# Fitting a helical minibinder to tRNA-specific adenosine deaminase

The binder covered a patch of tRNA-specific adenosine deaminase made up of one side of a helix, a neighbouring strand and the loops at either end. This surface mixed charged side chains with amides, hydrophobic groups and exposed backbone.

Target sequence: MDPFFQVAIEEAQKGLLEGGIPIGSALVVDGKLRSRGHNHRVQKGSAILHAEMHCLEEAGRLTPREYRNSVLYTTLSPCDMCSGTALLYKIPKIVIGENQTFQGPESYLRKRGVELVILDDAECIKLMDNFIAAHPQLWNEDIGVI

Starting binder, 68 residues: QLLKRLRAQLADLEEYLPDLKRKLAAEEKKGGDKDEIARLQRMIANAEFEIAIVRRRIKAREAAERAQ

The structures and outcomes described here came from a computational model and have not been checked by experiment.

At the start, binder helix 1 lay against the target's Q103, S107 and R110. Helix 2 ran past the target's strand and formed salt bridges with E115, R110 and D120. Each round made substitutions in the best design so far, called the baseline, and was judged against it.

## The two helices across the target face

Round 1 tried P18->A, and the variant was predicted to bind more tightly. Neither side chain kept a contact with the target, and binder R39 even lost its hydrogen bond to the backbone of target G113, so contacts did not explain the gain. Proline lacks the amide hydrogen that a helix uses for its internal bonds, and alanine may have steadied helix 1. A18 entered the baseline.

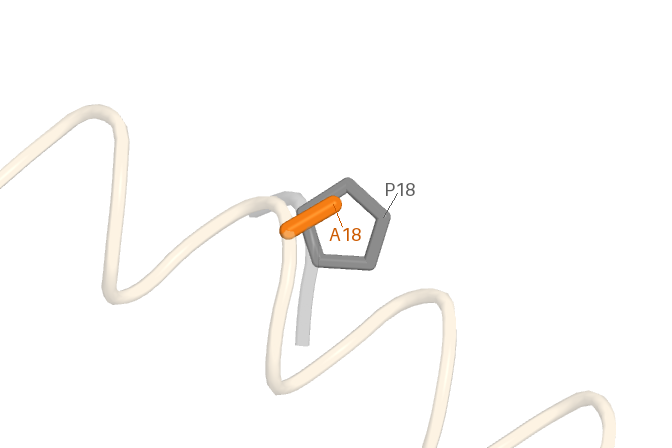
P18->A, with no target residue near enough to draw; close-ups show old side chains in gray, new ones in orange and target residues in blue. In every panel, a dashed line is a polar contact in that particular model; a bond that most other predictions lack is treated as absent in the text.

In round 2, Y16->W + M43->R + F49->L was predicted to bind far more weakly. Y16 had rested against target R110 and M43 against E115, while F49 had only grazed I118 and L119. The model could not place the variant reliably, so its new contacts were unknown. Arginine might seem a natural partner for E115, but a bulkier ring at 16 or added charge at 43 could have upset the fit.

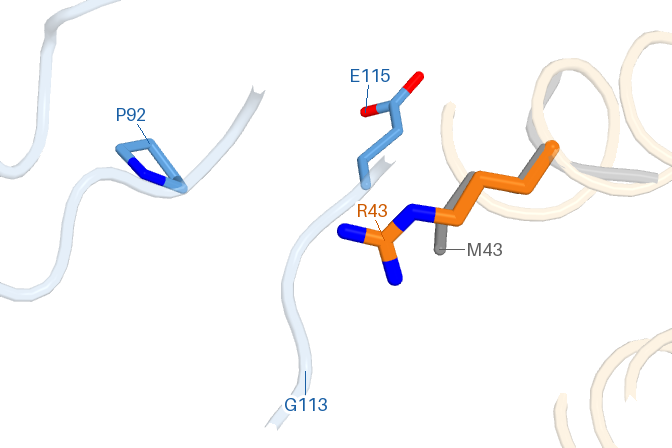
M43->R, overlaid on the baseline pose, near target P92, G113 and E115.

Round 3 brought Q9->S + R42->Y + R57->Q, and predicted binding was much weaker. Q9 had lain against target Q103, R42 had paired with E115, and R57 had paired with D120 while also engaging N99 and Q100. No dependable binding position emerged. Removing the positive partners of both acids was a plausible cause, although the shorter serine could have contributed.

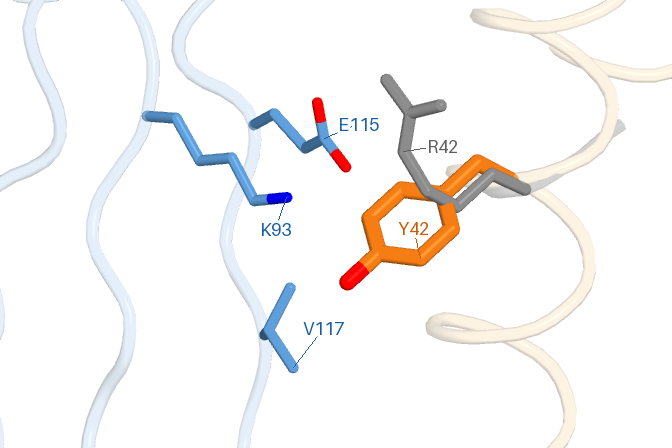
R42->Y, overlaid on the baseline pose, near target K93, E115 and V117.

With Q9->E + E50->L, round 4 gave a design expected to bind far more weakly. Besides Q9's contact with target Q103, this put at stake E50's salt bridge to R110, hydrogen bond to N99 and packing against I118. Leucine would remove a like-charge encounter with target E106, but could replace neither polar bond. The variant's placement was uncertain, and the blame could not be divided.

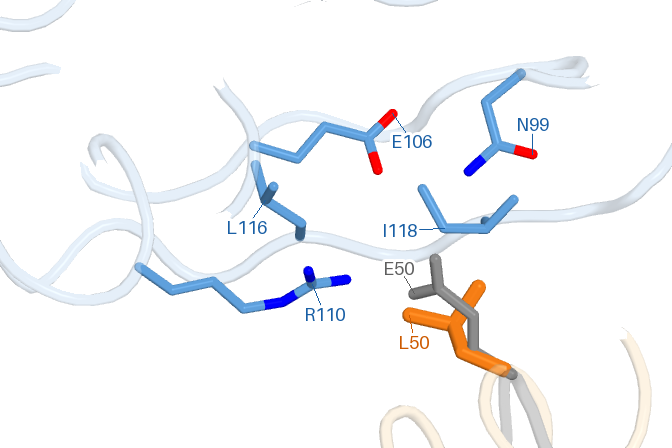
E50->L, overlaid on the baseline pose, among target N99, E106, R110, L116 and I118.

Round 5 tested Y16->H + F49->Y, which was predicted to bind more weakly. H16 still leaned on target R110, and Y49 skimmed I118 and L119 as phenylalanine had. Binder R57 gained a hydrogen bond to Q100, while binder N46 lost its packing against V117. That loss, or the smaller ring offered to R110, may have outweighed the new bond.

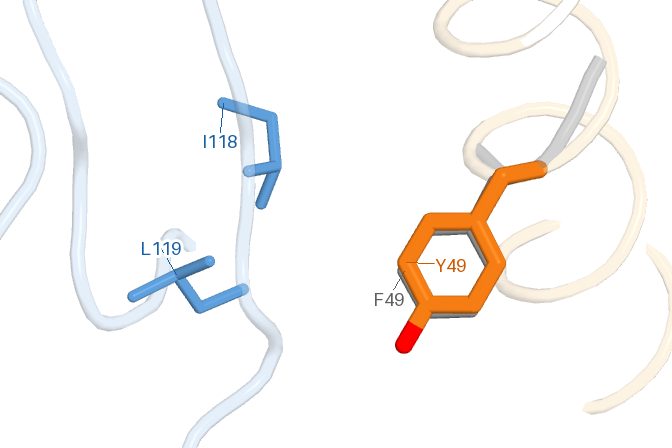
F49->Y beside target I118 and L119.

## The loops around Q100 and D120

Predicted binding became far weaker with R39->N + I53->F in round 6. R39 had only brushed target E115, whereas I53 had sat against D120. The model found no convincing arrangement for the variant. A rigid phenyl ring may have been too large for the space isoleucine filled, though the loss of charge at 39 could also have mattered.

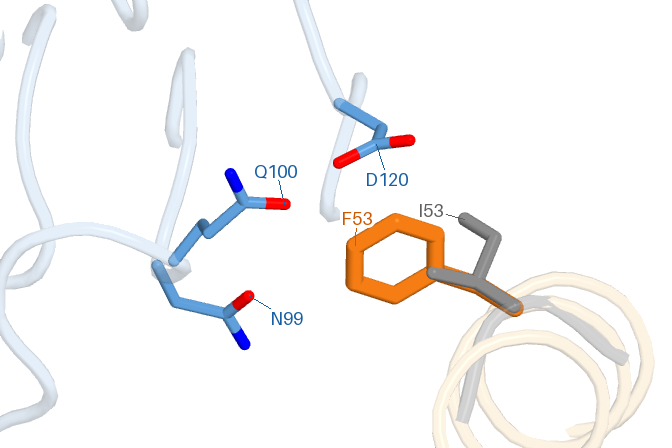
I53->F, overlaid on the baseline pose, near target N99, Q100 and D120.

Round 7 combined Q9->H + L13->S + R57->L and was predicted to bind much more weakly. Q9 had met target Q103, and L13 had lightly touched R110. Leucine at 57 could reproduce neither arginine's salt bridge to D120 nor its hydrogen bond to N99. This was a likely cost, but with no trustworthy complex and several changes at once, it remained an inference.

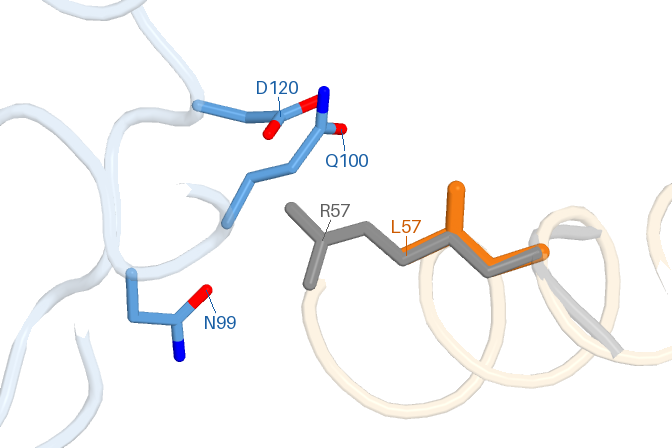
R57->L, overlaid on the baseline pose, near target N99, Q100 and D120.

Round 8 made Q9->L alone, and the model predicted weaker binding. Glutamine had packed against target Q103, which leucine scarcely reached. As a single substitution, this tied the loss to position 9. A branched, nonpolar side chain apparently suited these polar surroundings less well than a longer, flexible amide.

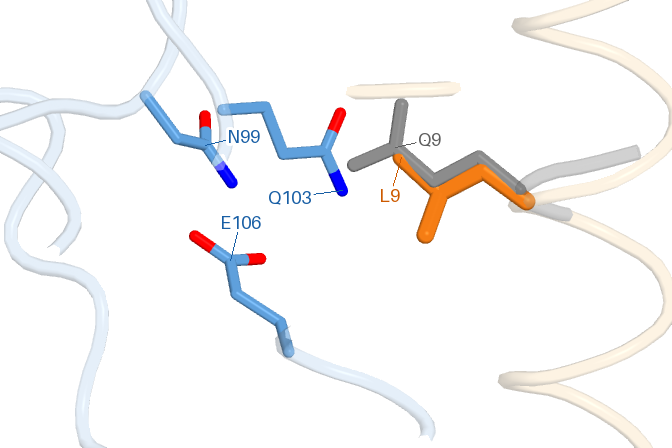
Q9->L near target N99, Q103 and E106.

For R5->H + D12->A, in round 9, the prediction was far weaker binding. R5 had no lasting target contact in this baseline, and D12 had rested on target S107. The variant could not be positioned with confidence. Alanine may have been too short to meet S107, but such modest contacts did not fully explain so large a drop.

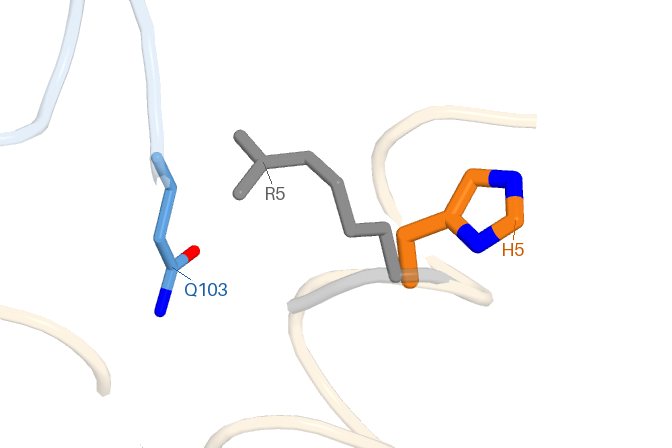
R5->H, overlaid on the baseline pose, near target Q103.

Round 10 paired R39->N + I53->H, giving a design predicted to bind far more weakly. R39's glancing touch on target E115 and I53's packing on D120 again gave way to an uncertain complex. A polar ring at 53 did not rescue what had happened with a nonpolar one, which might point to shape. However, both variants carried N39, which could equally have been responsible.

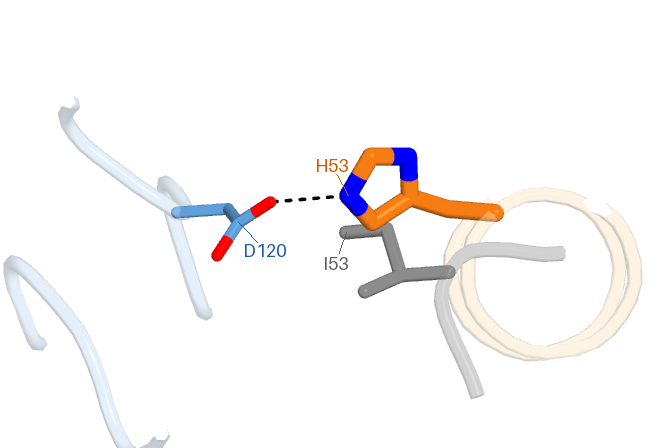
I53->H beside target D120.

In round 11, R5->E + R42->D was expected to bind much more weakly. R5 had lacked a steady partner, while R42 had bridged to target E115 despite the like charge of nearby K93. Aspartate might have suited that lysine, but it would face E115 with a repelling charge. The model offered no reliable placement, consistent with E115 favoring a positive partner.

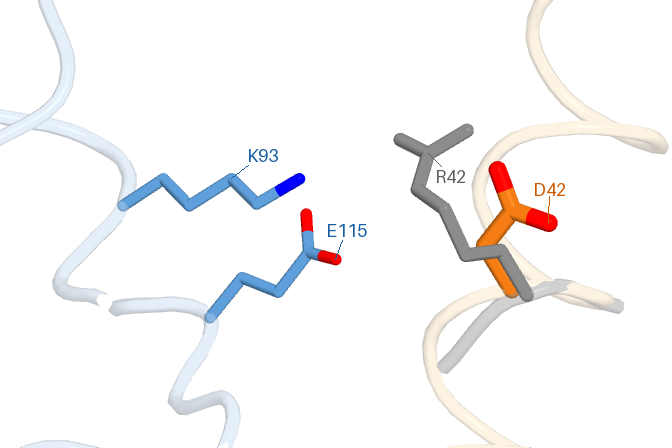
R42->D, overlaid on the baseline pose, near target K93 and E115.

## The strand from E115 to I118 and the helix beside it

Round 12 introduced F49->N + E50->D, and the design was predicted to bind more tightly. Where phenylalanine had merely skimmed the surface, N49 formed a hydrogen bond to the backbone of target I118. D50 kept the salt bridge to R110 and the packing on I118, gave up the bond to N99, and no longer sat close to the negative E106. Binder Q9 also gained a hydrogen bond to Q103.

An amide suits exposed backbone, and a shorter acid may preserve an attraction while escaping a repulsion. Neither substitution was tested alone, and both joined the baseline.

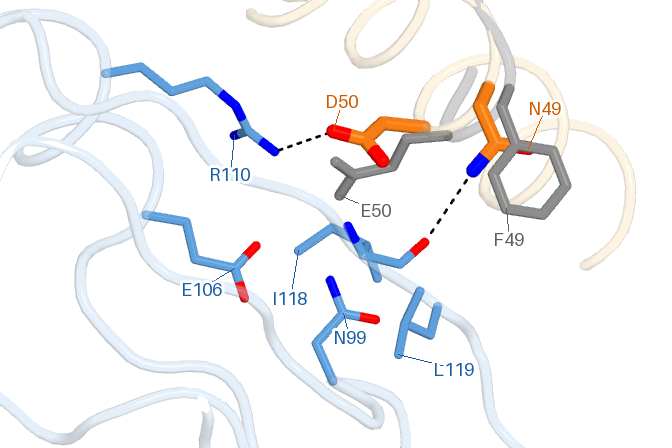
F49->N + E50->D among target N99, E106, R110, I118 and L119.

Round 13 tried L13->S + Y16->E + R56->K, for which predicted binding was far weaker. L13 and Y16 had both pressed against target R110, and R56 had just touched D120. The variant had no well-defined position on the target. Although glutamate could in principle pair with R110, the result suggested that this arginine, already matched by binder D50, gained more from broad packing surfaces.

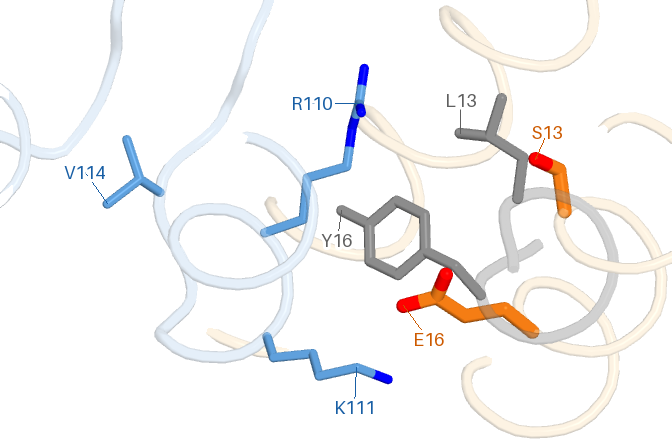
L13->S + Y16->E near target R110, K111 and V114.

K4->R + Q9->R + M43->L followed in round 14 and was predicted to bind more tightly. Position 4 stayed clear of the target. R9 packed against Q103 in place of glutamine's hydrogen bond, and L43 lay on E115 as methionine had. Binder R42 was also no longer close to the like-charged target K93.

Arginine may have supplied the reach and polarity that leucine lacked at 9, while the less flexible leucine at 43 may have cost less to hold in place. The gain belonged to the group, and all three substitutions passed into the baseline.

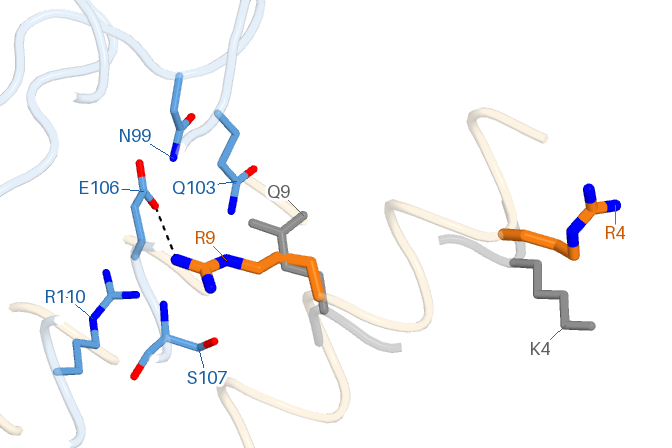
K4->R + Q9->R, with target N99, Q103, E106, S107 and R110.

In round 15, R39->Q + N46->D was predicted to bind far more weakly. R39 had only grazed target G113, but N46 had been hydrogen bonded to E115. Aspartate has asparagine's shape without its donor group and would set one acid against another. That was a plausible explanation, although the variant's placement was unreliable and Q39 could not be cleared.

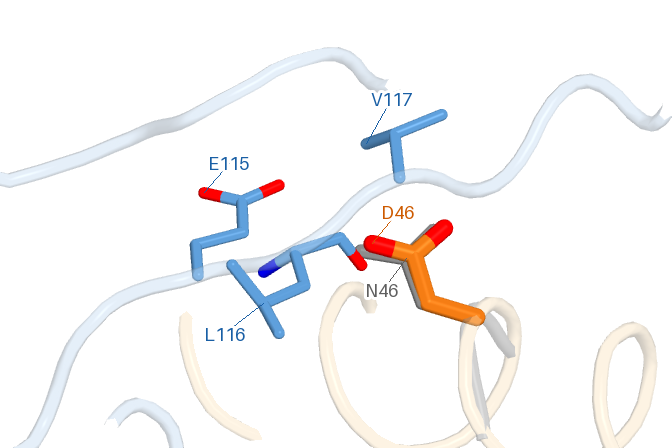
N46->D, overlaid on the baseline pose, near target E115, L116 and V117.

## Along helix 1 and the end of helix 2

Round 16 made L2->I + D12->E and left predicted binding about the same. Position 2 had no stable target contact either way, and E12 brushed target S107 just as D12 had. The longer acid found no new partner, and the baseline was kept.

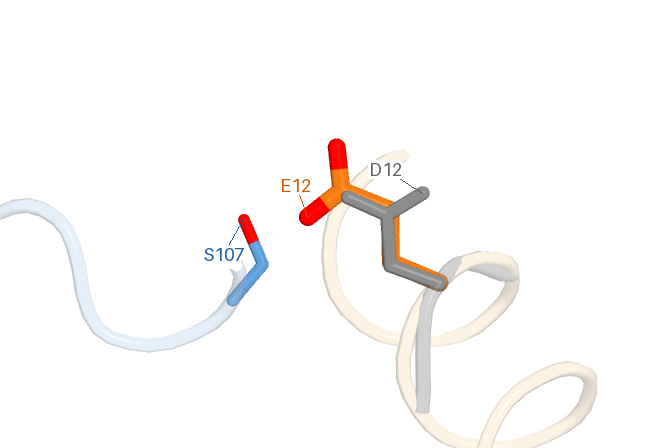
D12->E beside target S107.

With K23->R in round 17, the design was expected to bind about as tightly as before. Both side chains were positive, and neither engaged the target. Binder R39 regained its hydrogen bond to the backbone of target G113 without evident benefit, so the substitution was not adopted.

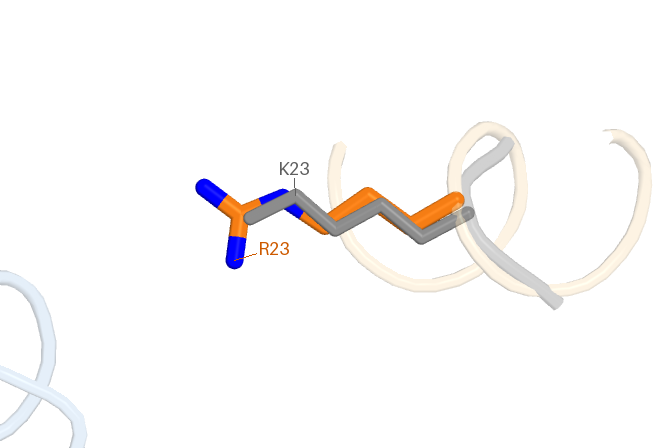
K23->R, with no target residue within drawing range.

Round 18 tested R42->M + R57->F, and the model predicted much weaker binding. R42 had paired with target E115, while R57 had paired with D120, bonded to N99 and lain across N99 and Q100. No credible complex was obtained. As with tyrosine and glutamine in round 3, uncharged replacements would leave both acids without these partners, and hydrophobic bulk apparently could not compensate.

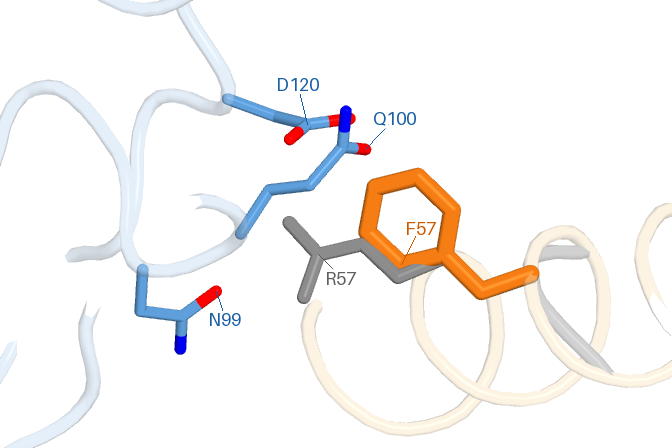
R42->M + R57->F is represented by R57->F, overlaid on the baseline pose, near target N99, Q100 and D120.

Round 19 tried K59->R, with essentially no change in predicted binding. Neither residue held a contact with the target, and the charge was preserved. The baseline stayed as it was.

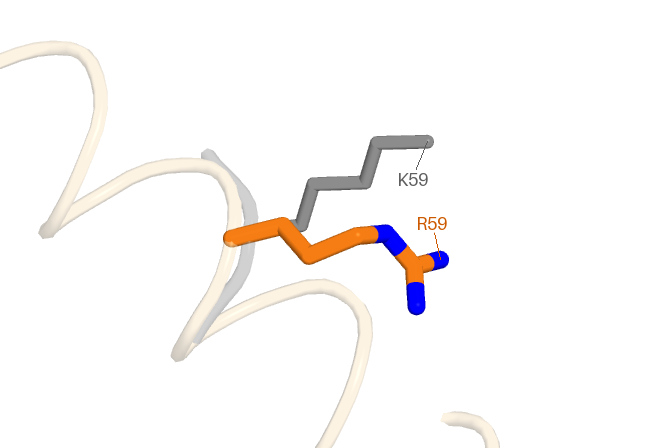
K59->R, too far from the target for any of its residues to be drawn.

## The interface as a whole

The best design was the baseline set in round 14, carrying K4->R + Q9->R + P18->A + M43->L + F49->N + E50->D. It was predicted to bind far more tightly than the starting binder, with a confidently modelled interface.

Final binder: QLLRRLRARLADLEEYLADLKRKLAAEEKKGGDKDEIARLQRLIANAENDIAIVRRRIKAREAAERAQ

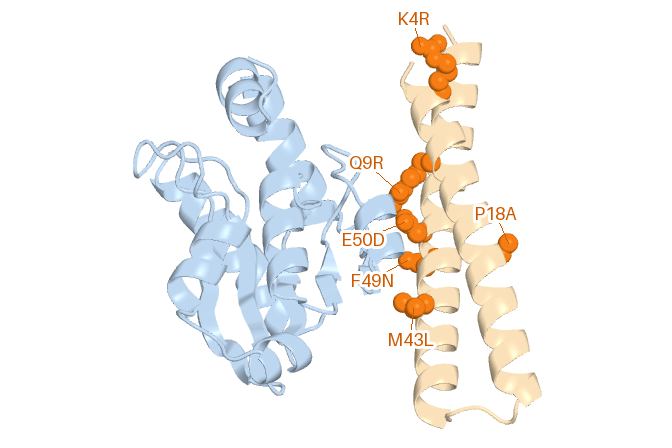
The final complex, with the target in pale blue, the binder in pale orange and side chains that differ from the start as orange spheres.

The predictions favored a binder whose helix 2 matched the target's charges and hydrogen bonding groups. Target E115 was served by positive R42, the amide of N46 and nonpolar L43. The backbone of I118 took a small amide at 49, and R110 took a short acid at 50 that stayed clear of E106. Target D120 paired with R56 and R57, the latter also engaging N99 and Q100, while the compact I53 packed against I118 and D120.

On helix 1, the predictions favored a long, polar side chain at 9 against target Q103, tyrosine at 16 against R110, and alanine over proline at 18. They argued against leucine at 9 and, more tentatively because these changes came in groups, against acids facing E115, rings at 53, smaller side chains at 13 and 16, and the loss of arginine at 39, 42 or 57 or of the acid at 50.